# An antibody Fv against a dynein light chain

A phenylalanine in a surface loop was the most distinctive residue of this site on a dynein light chain from Neopterygii, a group of ray-finned fishes. Beside it lay a short, mostly nonpolar strand and a helix that mixed hydrophobic side chains with glutamates.

Target sequence: MAGTGEGKKEEADYKRLHSFPLIRHTDMPEEMRVETMELCVTACEKFATNNESAAKMIKESMDKKFGSSWHVVIGEGFGFEVTHEVKNLLYMFFGGSLAVCVWKCS

Starting antibody: VH: QVQLVQSGAEVKKPGASVKVSCKAFGYTTDLFLIHWVRQAPGQGLEWVGWIYWRNGGTRYAQKFQGRVTMTRDTSISTAYMELSRLRSDDTAVYYCARQDAPGISGVDSWGQGTMVTVSS VL: DIQMTQSPSSVSASVGDRVTIACQASQYDDIELNWYQQRPGKAPQLLIYADTNLQSGVPSRFSGSGSGTDFTLTINSLQPEDFATYYCQQDYLGLLTFGGGTKLEIK

In silico complex, binder last:
């Protein structure tokens, strides 16, 4: 597990592929929540070492599926506060420490 | 609606192992946890652990670490809990239960329970 | 690590009474607390999720309140079917902890 940049990438890939979502807060209806969770998990697994690419995938898919404008932040060790359209926020952790927040605000 | 159906009652001797099954019906996503919760006769609820359906990842209560193994077979929609080195104080009803929004939904679908009796 | 202290351990009450059951968590985190009802010989059933939200099909005489480390389940105007055992439960970073239970008995 320990090593050069290759070891860190393998550890990140393993961590993301064995991670689970933990919802912190959402006001989305159940069907929308499920779809959004699936997208967030898929993006974070696909782009395990590139949060910007994961966020872009989520935003573009949400804009297409539910209309613009969606916003996404992904990262660790930060706080945030956003204004959002009612019933259009999902905030979750993935793998214990990775925050994923998705919201709509025109 | 999600329904969980568990295997039948078991009688075991101390030192043996038991494997309880839990078949899930009616789910449409794989982003749920299957929890295992036990209840000794006349006692409260005790969390044993969970398995995450999508990737098979597990988390066990510290008390059971080293004695419990949770697995699932997605081809037959069945979760398993195996508890080894049984003791008389492992006698309990073992429930499987589903949580489809970890962190907010609670554990909202429960199996009927499986009585495991460990006779000394 | 995380403990849930539930009180009282049992309570006797009459049909029509108001009953309050308390649950205290051992540490303050951003806790979402759930309440379950368990009738004799049956699996637990979710009553209240995320502190105050009634699960679908739960009568409005049940209510949850509280925040931080102190939480309360209130049952207004007890009915015969409400005599059961009640459990609180929290989720801390994927680890579930149940309270010790409160047995509600007919007086």
């Amino acid at each position: 597990m320990a090593g050069t940049g290759e070891g860190k990438k393998e550890e990140a890939d393993y961590k993301r592929l064995h991670s689970f979502p933990l919802i912190r807060h959402t006001d989305m209806p159940e069907e929308m929540r499920v779809e959004t969770m699936e997208l967030c998990v898929t993006a974070c697994e696909k782009f395990a070492t590139n949060n910007e690419s994961a966020a872009k995938m989520i935003k573009e898919s949400m804009d297409k599926k539910f209309g613009s404008s969606w916003h996404v932040v992904i990262g660790e060790g930060f706080g945030f506060e956003v204004t959002h359209e009612v019933k259009n926020l999902l905030y979750m952790f993935f793998g214990g420490s990775l925050a994923v927040c998705v919201w709509k605000c025109s | 609606q999600v329904q969980l159906v568990q295997s039948g009652a078991e009688v075991k001797k101390p030192g043996a192992s038991v494997k309880v099954s839990c078949k899930a019906f009616g789910y449409t996503t794989d982003l749920f946890l299957i929890h295992w919760v036990r209840q000794a006769p006349g006692q409260g609820l005790e969390w044993v652990g969970w398995i995450y359906w999508r990737n098979g990842g597990t988390r066990y209560a510290q008390k059971f670490q080293g004695r419990v193994t949770m697995t699932r077979d997605t081809s037959i929609s069945t979760a398993y809990m195996e508890l080894s080195r049984l003791r008389s104080d492992d006698t309990a009803v073992y429930y499987c239960a589903r949580q489809d929004a970890p962190g907010i939904s609670g554990v909202d679908s429960w199996g009927q329970g499986t009585m495991v009796t460990v006779s000394s | 690590d995380i403990q849930m202290t539930q009180s009282p351990s049992s309570v006797s009450a009459s049909v029509g009474d108001r009953v309050t059951i308390a649950c205290q968590a051992s540490q303050y985190d951003d806790i979402e607390l759930n309440w379950y009802q368990q009738r004799p010989g049956k699996a637990p059933q979710l009553l209240i999720y995320a502190d105050t939200n009634l699960q679908s099909g739960v009568p409005s005489r049940f209510s949850g309140s509280g925040s931080g480390t102190d939480f309360t389940l209130t049952i207004n105007s007890l009915q015969p079917e409400d005599f059961a055992t009640y459990y609180c439960q929290q989720d801390y970073l994927g680890l579930l902890t149940f309270g010790g239970g409160t047995k509600l008995e007919i007086k």

Binder residues are labelled HC for the heavy chain or LC for the antibody light chain, and unlabelled residues, such as that loop's Phe20, belong to the target. Numbering is sequential along each chain and follows no antibody scheme. The structures and the direction of every binding change were computed, and none was confirmed by measurement. Each variant was built from and compared with the reference, the best design up to that point, and its edits were carried forward only if it became the new reference.

## HC CDR1 and CDR2 along the helix and loop

The first variant had histidine in place of HC Thr29, which had touched Val34 and hydrogen bonded to Glu38, and isoleucine in place of HC Trp50, which had rested against Phe20. Predicted binding was essentially unchanged. Both new residues kept the packing, and although the Glu38 bond disappeared, HC Arg54 gained one to Thr42. Neither original side chain appeared essential here.

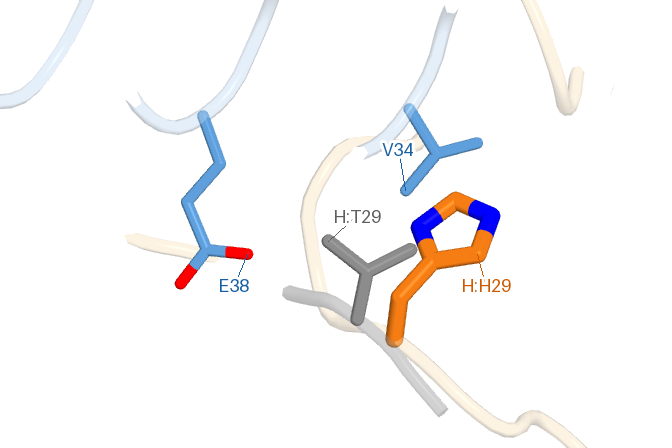
Histidine (orange) in place of HC Thr29 (gray), with target Val34 and Glu38 in blue. Throughout, dashed lines are the polar contacts of just the one model drawn; a bond that most other predictions lack is treated as absent in the text.

Next came leucine in place of HC Arg54, aspartate in place of HC Asn55 and asparagine in place of LC Asp30. HC Arg54 had touched Val41 and paired with Glu45, HC Asn55 had met His18 and bonded to the backbone of Leu17 and Ser19, and LC Asp30 had paired with Arg24. The edits were predicted to weaken binding greatly, and the complex could not be modelled reliably. Removing the charged partners of both salt bridges was a plausible cause.

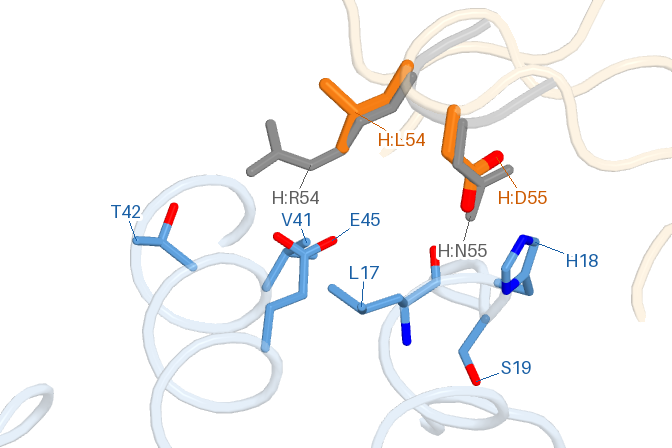
Leucine at HC 54 and aspartate at HC 55, overlaid on the reference pose near Leu17, Ser19, Val41 and Glu45.

Tryptophan in place of HC Leu31 was combined with aspartate in place of HC Leu33 and isoleucine in place of HC Trp50. HC Leu31 had nestled against Met37, Glu38 and Val41, while HC Leu33 had grazed Phe20 and HC Trp50 had leaned on it. Predicted binding weakened sharply, leaving no trustworthy pose. Since the isoleucine had been tolerated before, suspicion fell on bulk against the helix or charge beside Phe20.

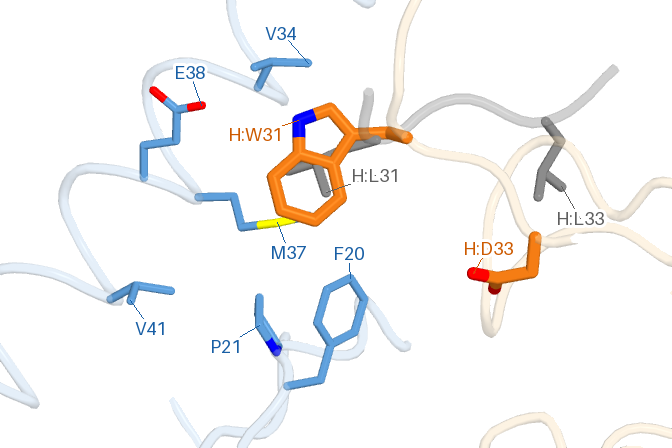
Tryptophan at HC 31 and aspartate at HC 33, with Phe20, Met37, Glu38 and Val41.

Another variant put valine in place of HC Thr29, the partner of Val34 and Glu38, phenylalanine in place of HC Leu33, which had skimmed Phe20, and isoleucine in place of LC Leu93, which had skimmed Leu22. Binding was predicted to stay about level. Valine retained Val34 but had no hydroxyl for Glu38, and the new ring settled against Phe20. Small gains and losses may have cancelled.

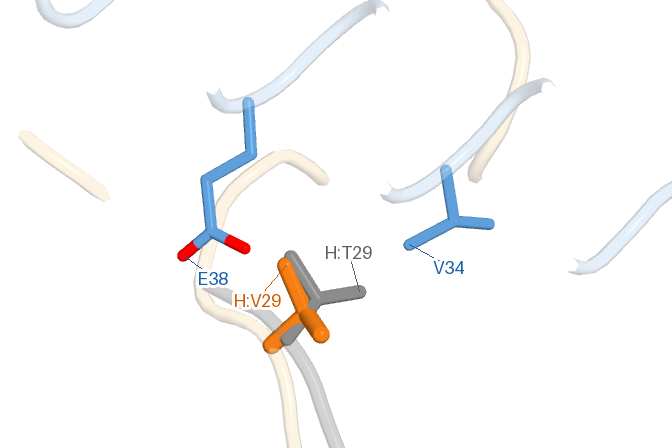
Valine in place of HC Thr29, beside Val34 and Glu38.

## The HC loops around the strand and helix

Glycine in place of HC Arg54, the partner of Val41 and Glu45, came with glutamate in place of HC Pro102. That CDR3 proline had lain against Leu22 and shared a backbone hydrogen bond with Ile23. The pair was predicted to weaken binding severely. No dependable pose emerged, but exchanging positive charge for negative near a glutamate-rich helix was probably unfavorable.

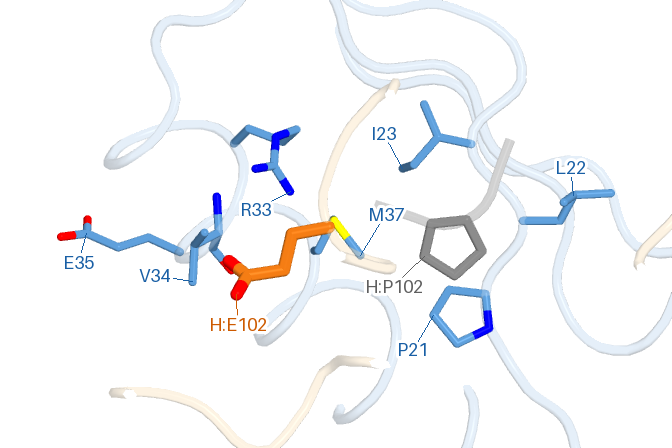
Glutamate in place of HC Pro102, overlaid on the reference pose near Leu22, Ile23, Val34 and Met37.

Glutamate in place of HC Thr29 and glutamine in place of HC Asn55 altered residues that had hydrogen bonded to Glu38 and the target loop's backbone, respectively. This variant was predicted to weaken binding. The glutamate kept only Val34, and the longer glutamine left the loop to bond with Glu45. The lost bonds, perhaps with repulsion from Glu38, seemed to outweigh new packing elsewhere on Leu17 and Phe20.

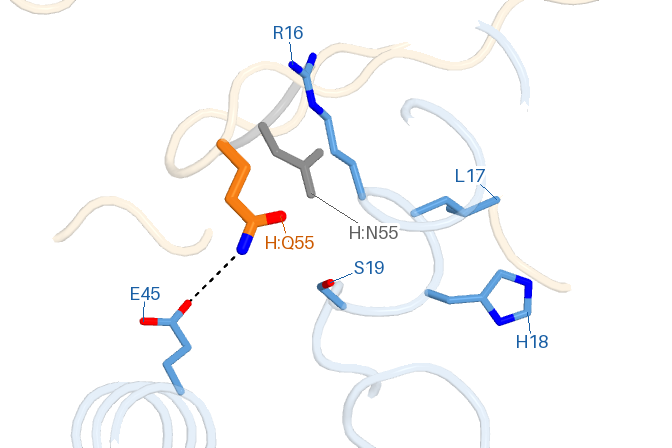
Glutamine in place of HC Asn55, with Leu17, His18, Ser19 and Glu45.

Phenylalanine in place of HC Leu31, which had sat on the helix, accompanied aspartate in place of HC Tyr52, which had covered Ser19, Phe20 and Pro21. A large weakening of binding was predicted. Phenylalanine reached the same helix residues, but aspartate kept only Phe20, and HC Trp50, HC Arg54 and HC Asn55 all lost contacts. A small acid was probably a poor cover for this nonpolar patch, though the added bulk may also have displaced CDR2.

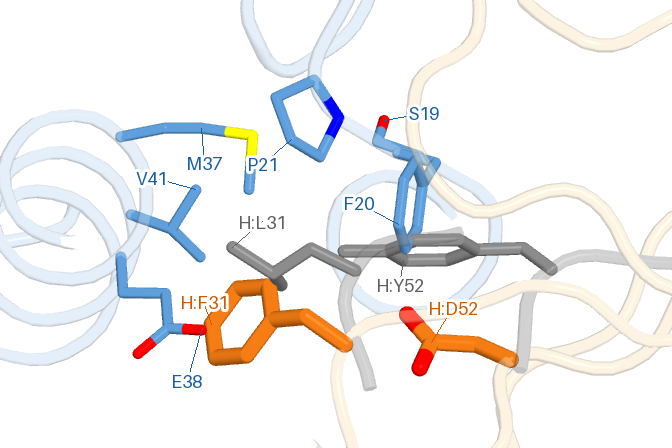
Phenylalanine at HC 31 and aspartate at HC 52, with Phe20, Pro21, Met37 and Val41.

Phenylalanine in place of HC Leu31 was then tried with leucine in place of both HC Tyr52 and HC Pro102, residues that had touched the helix, the Phe20 region and the strand, respectively. Together they were predicted to weaken binding drastically. The antibody could not be placed with confidence, which suggested that hydrophobicity without a matching shape was insufficient.

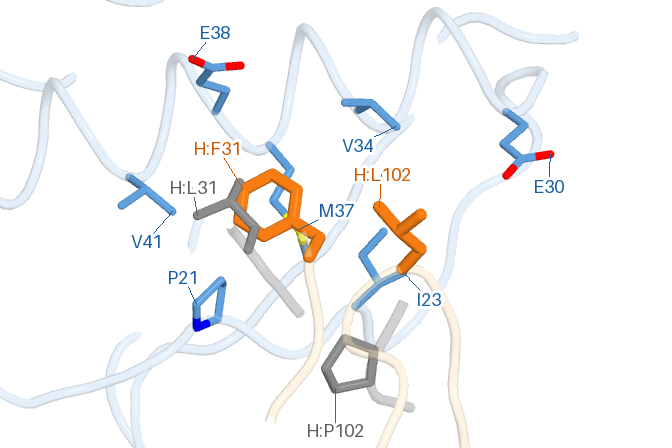
Phenylalanine at HC 31 and leucine at HC 102, with Ile23, Val34, Met37 and Val41.

Threonine in place of HC Pro102, the contact for Leu22 and Ile23, was paired with phenylalanine in place of LC Asp51, which had no lasting target contact. The edits were predicted to strengthen binding, and this variant became the reference. The pose shifted: HC Thr102 lay against Val34 and Met37 and made a backbone hydrogen bond to Arg33, while HC Asn55 lost its bond to Ser19. LC Phe51 made no stable contact, so the new grip on the helix was the likelier explanation, although neither edit was tested alone.

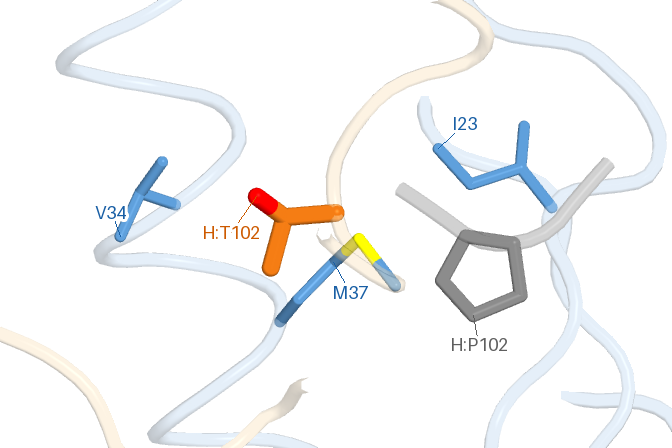
Threonine in place of HC Pro102 near Ile23, Val34 and Met37, with the old binder overlaid on the new pose.

The following variant had phenylalanine in place of HC Leu31, arginine in place of HC Asn55 and threonine in place of HC Arg59. The old residues had, in turn, sat on the helix, brushed Ser19 and touched Leu17. Binding was predicted to weaken greatly. HC Arg55 took over the Glu45 salt bridge from HC Arg54, and neither HC Phe31 nor HC Arg54 reached Val41. Disturbed helix packing probably cost more than a new bridge from LC Glu32 to Arg24 returned.

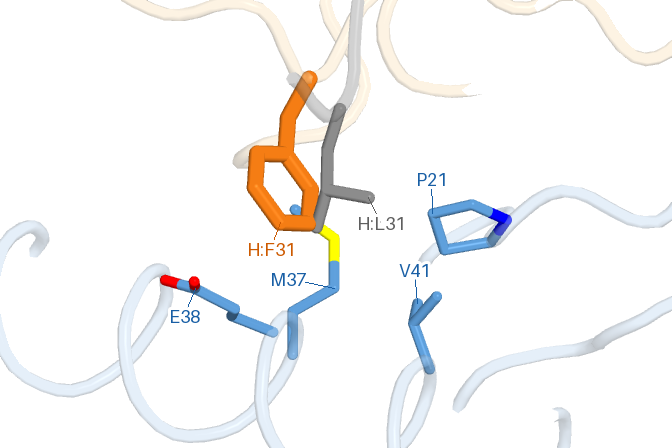
Phenylalanine in place of HC Leu31, with Pro21, Met37, Glu38 and Val41.

Arginine in place of HC Thr29, methionine in place of HC Tyr52 and tryptophan in place of HC Arg54 changed the partners of Glu38, of Phe20 and Pro21, and of Val41 and Glu45. The combination was predicted to weaken binding. Arginine paired with Glu38, but methionine drifted to His18 and Ser19, and tryptophan, lying on Pro21 and Val41, offered Glu45 only a hydrogen bond. The new salt bridge apparently could not replace both the old one and the ring on Phe20.

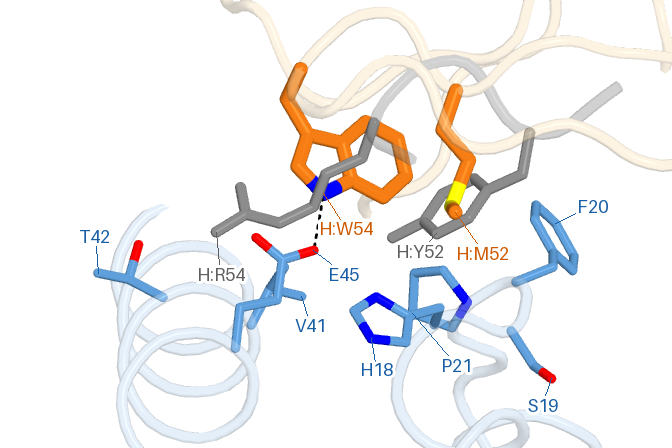
Methionine at HC 52 and tryptophan at HC 54, with His18, Phe20, Val41 and Glu45.

Proline in place of HC Thr58 came with leucine in place of both HC Thr102 and HC Val107. HC Thr58 had grazed Leu17, HC Thr102 had engaged Arg33, Val34 and Met37, and HC Val107 had lacked a regular partner. Predicted binding weakened steeply. HC Leu102 kept the packing without the Arg33 bond, while HC Thr29 lost its bond to Glu38 and HC Leu31 left Val41. The antibody seemed less well seated on the helix, though the proline could have contributed too.

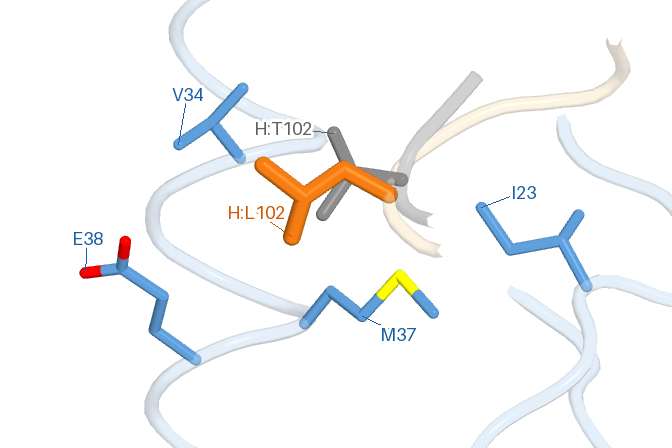
Leucine in place of HC Thr102, with Ile23, Val34, Met37 and Glu38.

## HC CDR3 between Pro21 and Arg33

Asparagine in place of HC Ala101 and arginine in place of HC Gly103 were joined by alanine in place of LC Gly94. HC Ala101 had lightly touched Pro21, Ile23 and Met37, HC Gly103 had brushed Ile23 and Arg33, and LC Gly94 had no persistent contact. This set was predicted to strengthen binding and became the reference. Asparagine met Pro21 and bonded to its backbone, and alanine reached Phe20. These additions plausibly outweighed having HC Arg103 near the similarly charged Arg33.

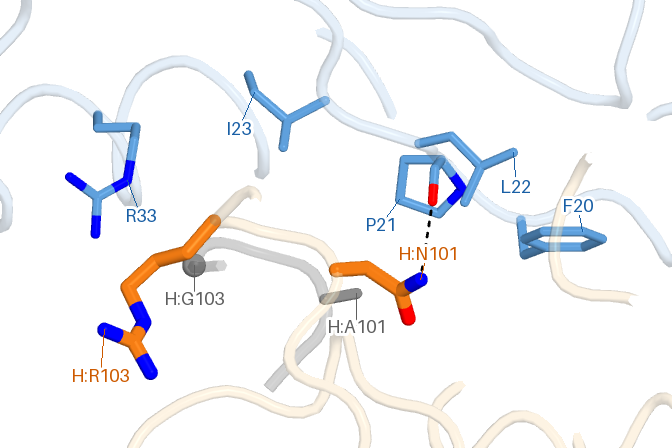
Asparagine at HC 101 and arginine at HC 103, with Phe20, Pro21, Ile23 and Arg33.

Alanine in place of HC Asn101, the Pro21 partner, was tested with phenylalanine in place of HC Thr102, which had held Arg33, Val34 and Met37. Little change in binding was predicted. Alanine lost the hydrogen bond but touched Phe20 and Pro21, phenylalanine kept the Arg33 bond while lying on Glu30 and Val34, and HC Arg103 paired with Glu30. Size alone therefore seemed unlikely to explain the earlier results with leucine at HC 102.

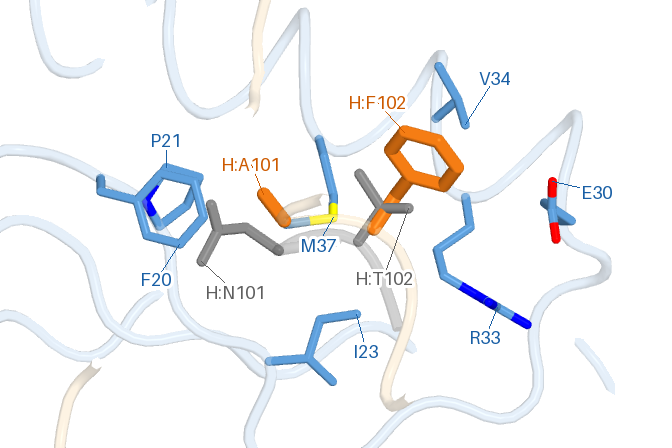
Alanine at HC 101 and phenylalanine at HC 102, with Pro21, Glu30, Arg33 and Val34.

Glycine in place of HC Leu33 and valine in place of HC Gly57 changed residues in faint contact with Phe20 and His18, while lysine in place of HC Arg103 changed the neighbor of Arg33. Predicted binding held about steady. Glycine made no contact, valine only skimmed the loop, and lysine lay against Arg33. Marginal contacts and a conserved charge probably left little at stake.

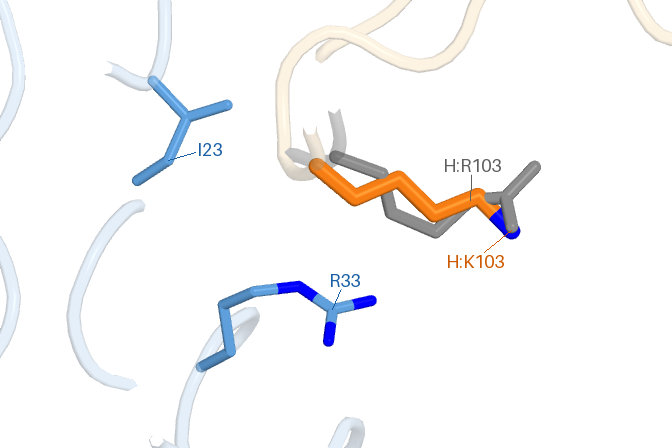
Lysine in place of HC Arg103, beside Ile23 and Arg33.

## The flanks of Phe20, from Tyr14 to Ile23

A further variant carried tyrosine in place of HC Arg59, by then without a stable partner, leucine in place of HC Asn101, which had bonded to Pro21, and glycine in place of LC Ala94, which had touched Phe20. It was predicted to strengthen binding and became the reference. Leucine covered Phe20 and Pro21, HC Tyr59 and HC Trp50 both met Tyr14 and His18, and LC Tyr92 hydrogen bonded to Glu11. The wider aromatic and nonpolar surface likely more than compensated for HC Tyr52 leaving Ser19 and Pro21.

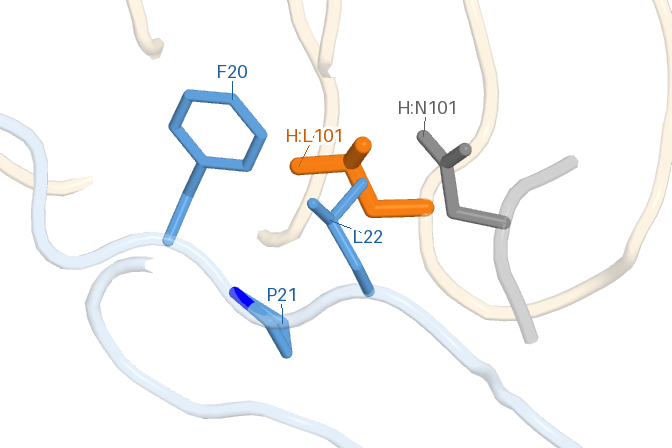
Leucine in place of HC Asn101, with Phe20, Pro21 and Leu22.

Threonine in place of HC Tyr52 and leucine in place of HC Ile104 altered side chains resting on Phe20 and Ile23, respectively. They were predicted to weaken binding. Threonine still reached Phe20, but leucine only grazed Ile23, and HC Trp50 and HC Tyr59 moved from Tyr14 toward Arg16. Either edit may have loosened the fit.

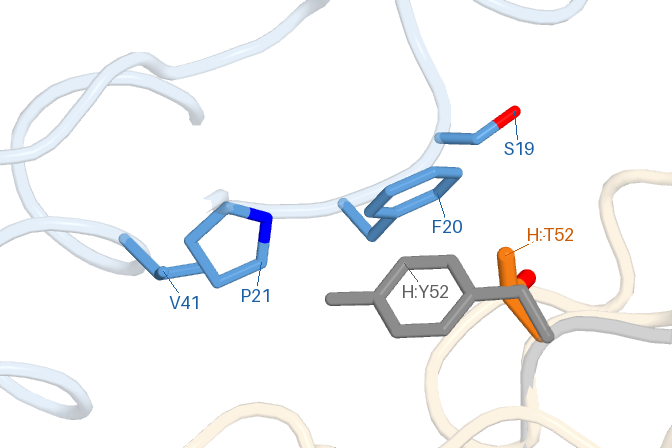
Threonine in place of HC Tyr52, with Ser19, Phe20, Pro21 and Val41.

Valine in place of HC Thr58, threonine in place of HC Arg103 and isoleucine in place of LC Gly94 were made together. HC Thr58 and LC Gly94 had brushed His18 and Tyr14, and HC Arg103 had paired with Glu30 close to Arg33. Binding was predicted to be much the same. Valine made a backbone hydrogen bond to His18 and isoleucine met Phe20, while the links to Glu30 and Glu11 vanished. Losing the arginine removed both an attraction and a repulsion, which may have balanced.

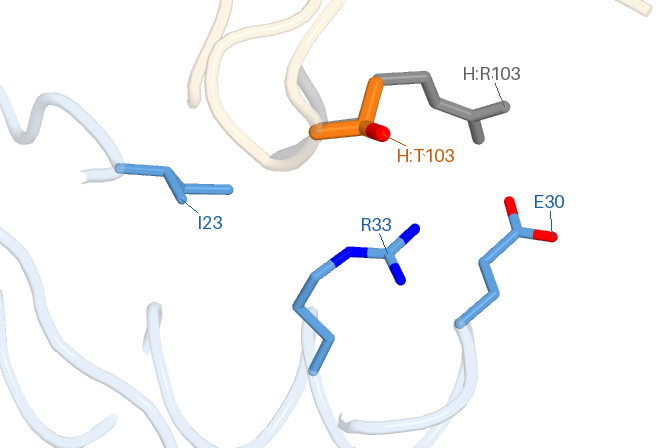
Threonine in place of HC Arg103, with Ile23, Glu30 and Arg33.

## The whole interface

The best design overall was the variant that introduced HC Tyr59 and HC Leu101. It also carried HC Thr102, HC Arg103 and LC Phe51, with LC 94 back at glycine. Its interface was modelled with confidence, and it was predicted to bind far more strongly than the start.

Final antibody: VH: QVQLVQSGAEVKKPGASVKVSCKAFGYTTDLFLIHWVRQAPGQGLEWVGWIYWRNGGTYYAQKFQGRVTMTRDTSISTAYMELSRLRSDDTAVYYCARQDLTRISGVDSWGQGTMVTVSS VL: DIQMTQSPSSVSASVGDRVTIACQASQYDDIELNWYQQRPGKAPQLLIYAFTNLQSGVPSRFSGSGSGTDFTLTINSLQPEDFATYYCQQDYLGLLTFGGGTKLEIK

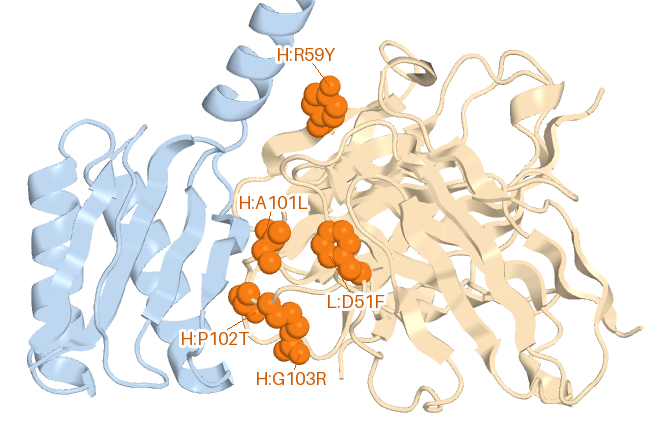
The final complex, with the target pale blue, the binder pale orange and side chains that differ from the start as orange spheres.

Most evidence came from combined edits, so preferences at single positions remained inferences. The predictions favored enclosing Phe20 with aromatic and nonpolar side chains, notably HC Tyr52 and HC Leu101, extending aromatic contact to Tyr14 and His18 through HC Trp50 and HC Tyr59, and keeping HC Ile104 on Ile23. Along the acidic helix they favored leucine at HC 31, arginine at HC 54 for Glu45, and a residue at HC 102 that touched Val34 while keeping the backbone bond to Arg33, as threonine and phenylalanine did. HC 29 and HC 103 accepted more variety.

The predictions disfavored variants with an aromatic ring at HC 31, leucine at HC 102, or a replacement for HC Tyr52, HC Arg54 or HC Asn55. They also argued against new acidic side chains beside Phe20 or the helix glutamates.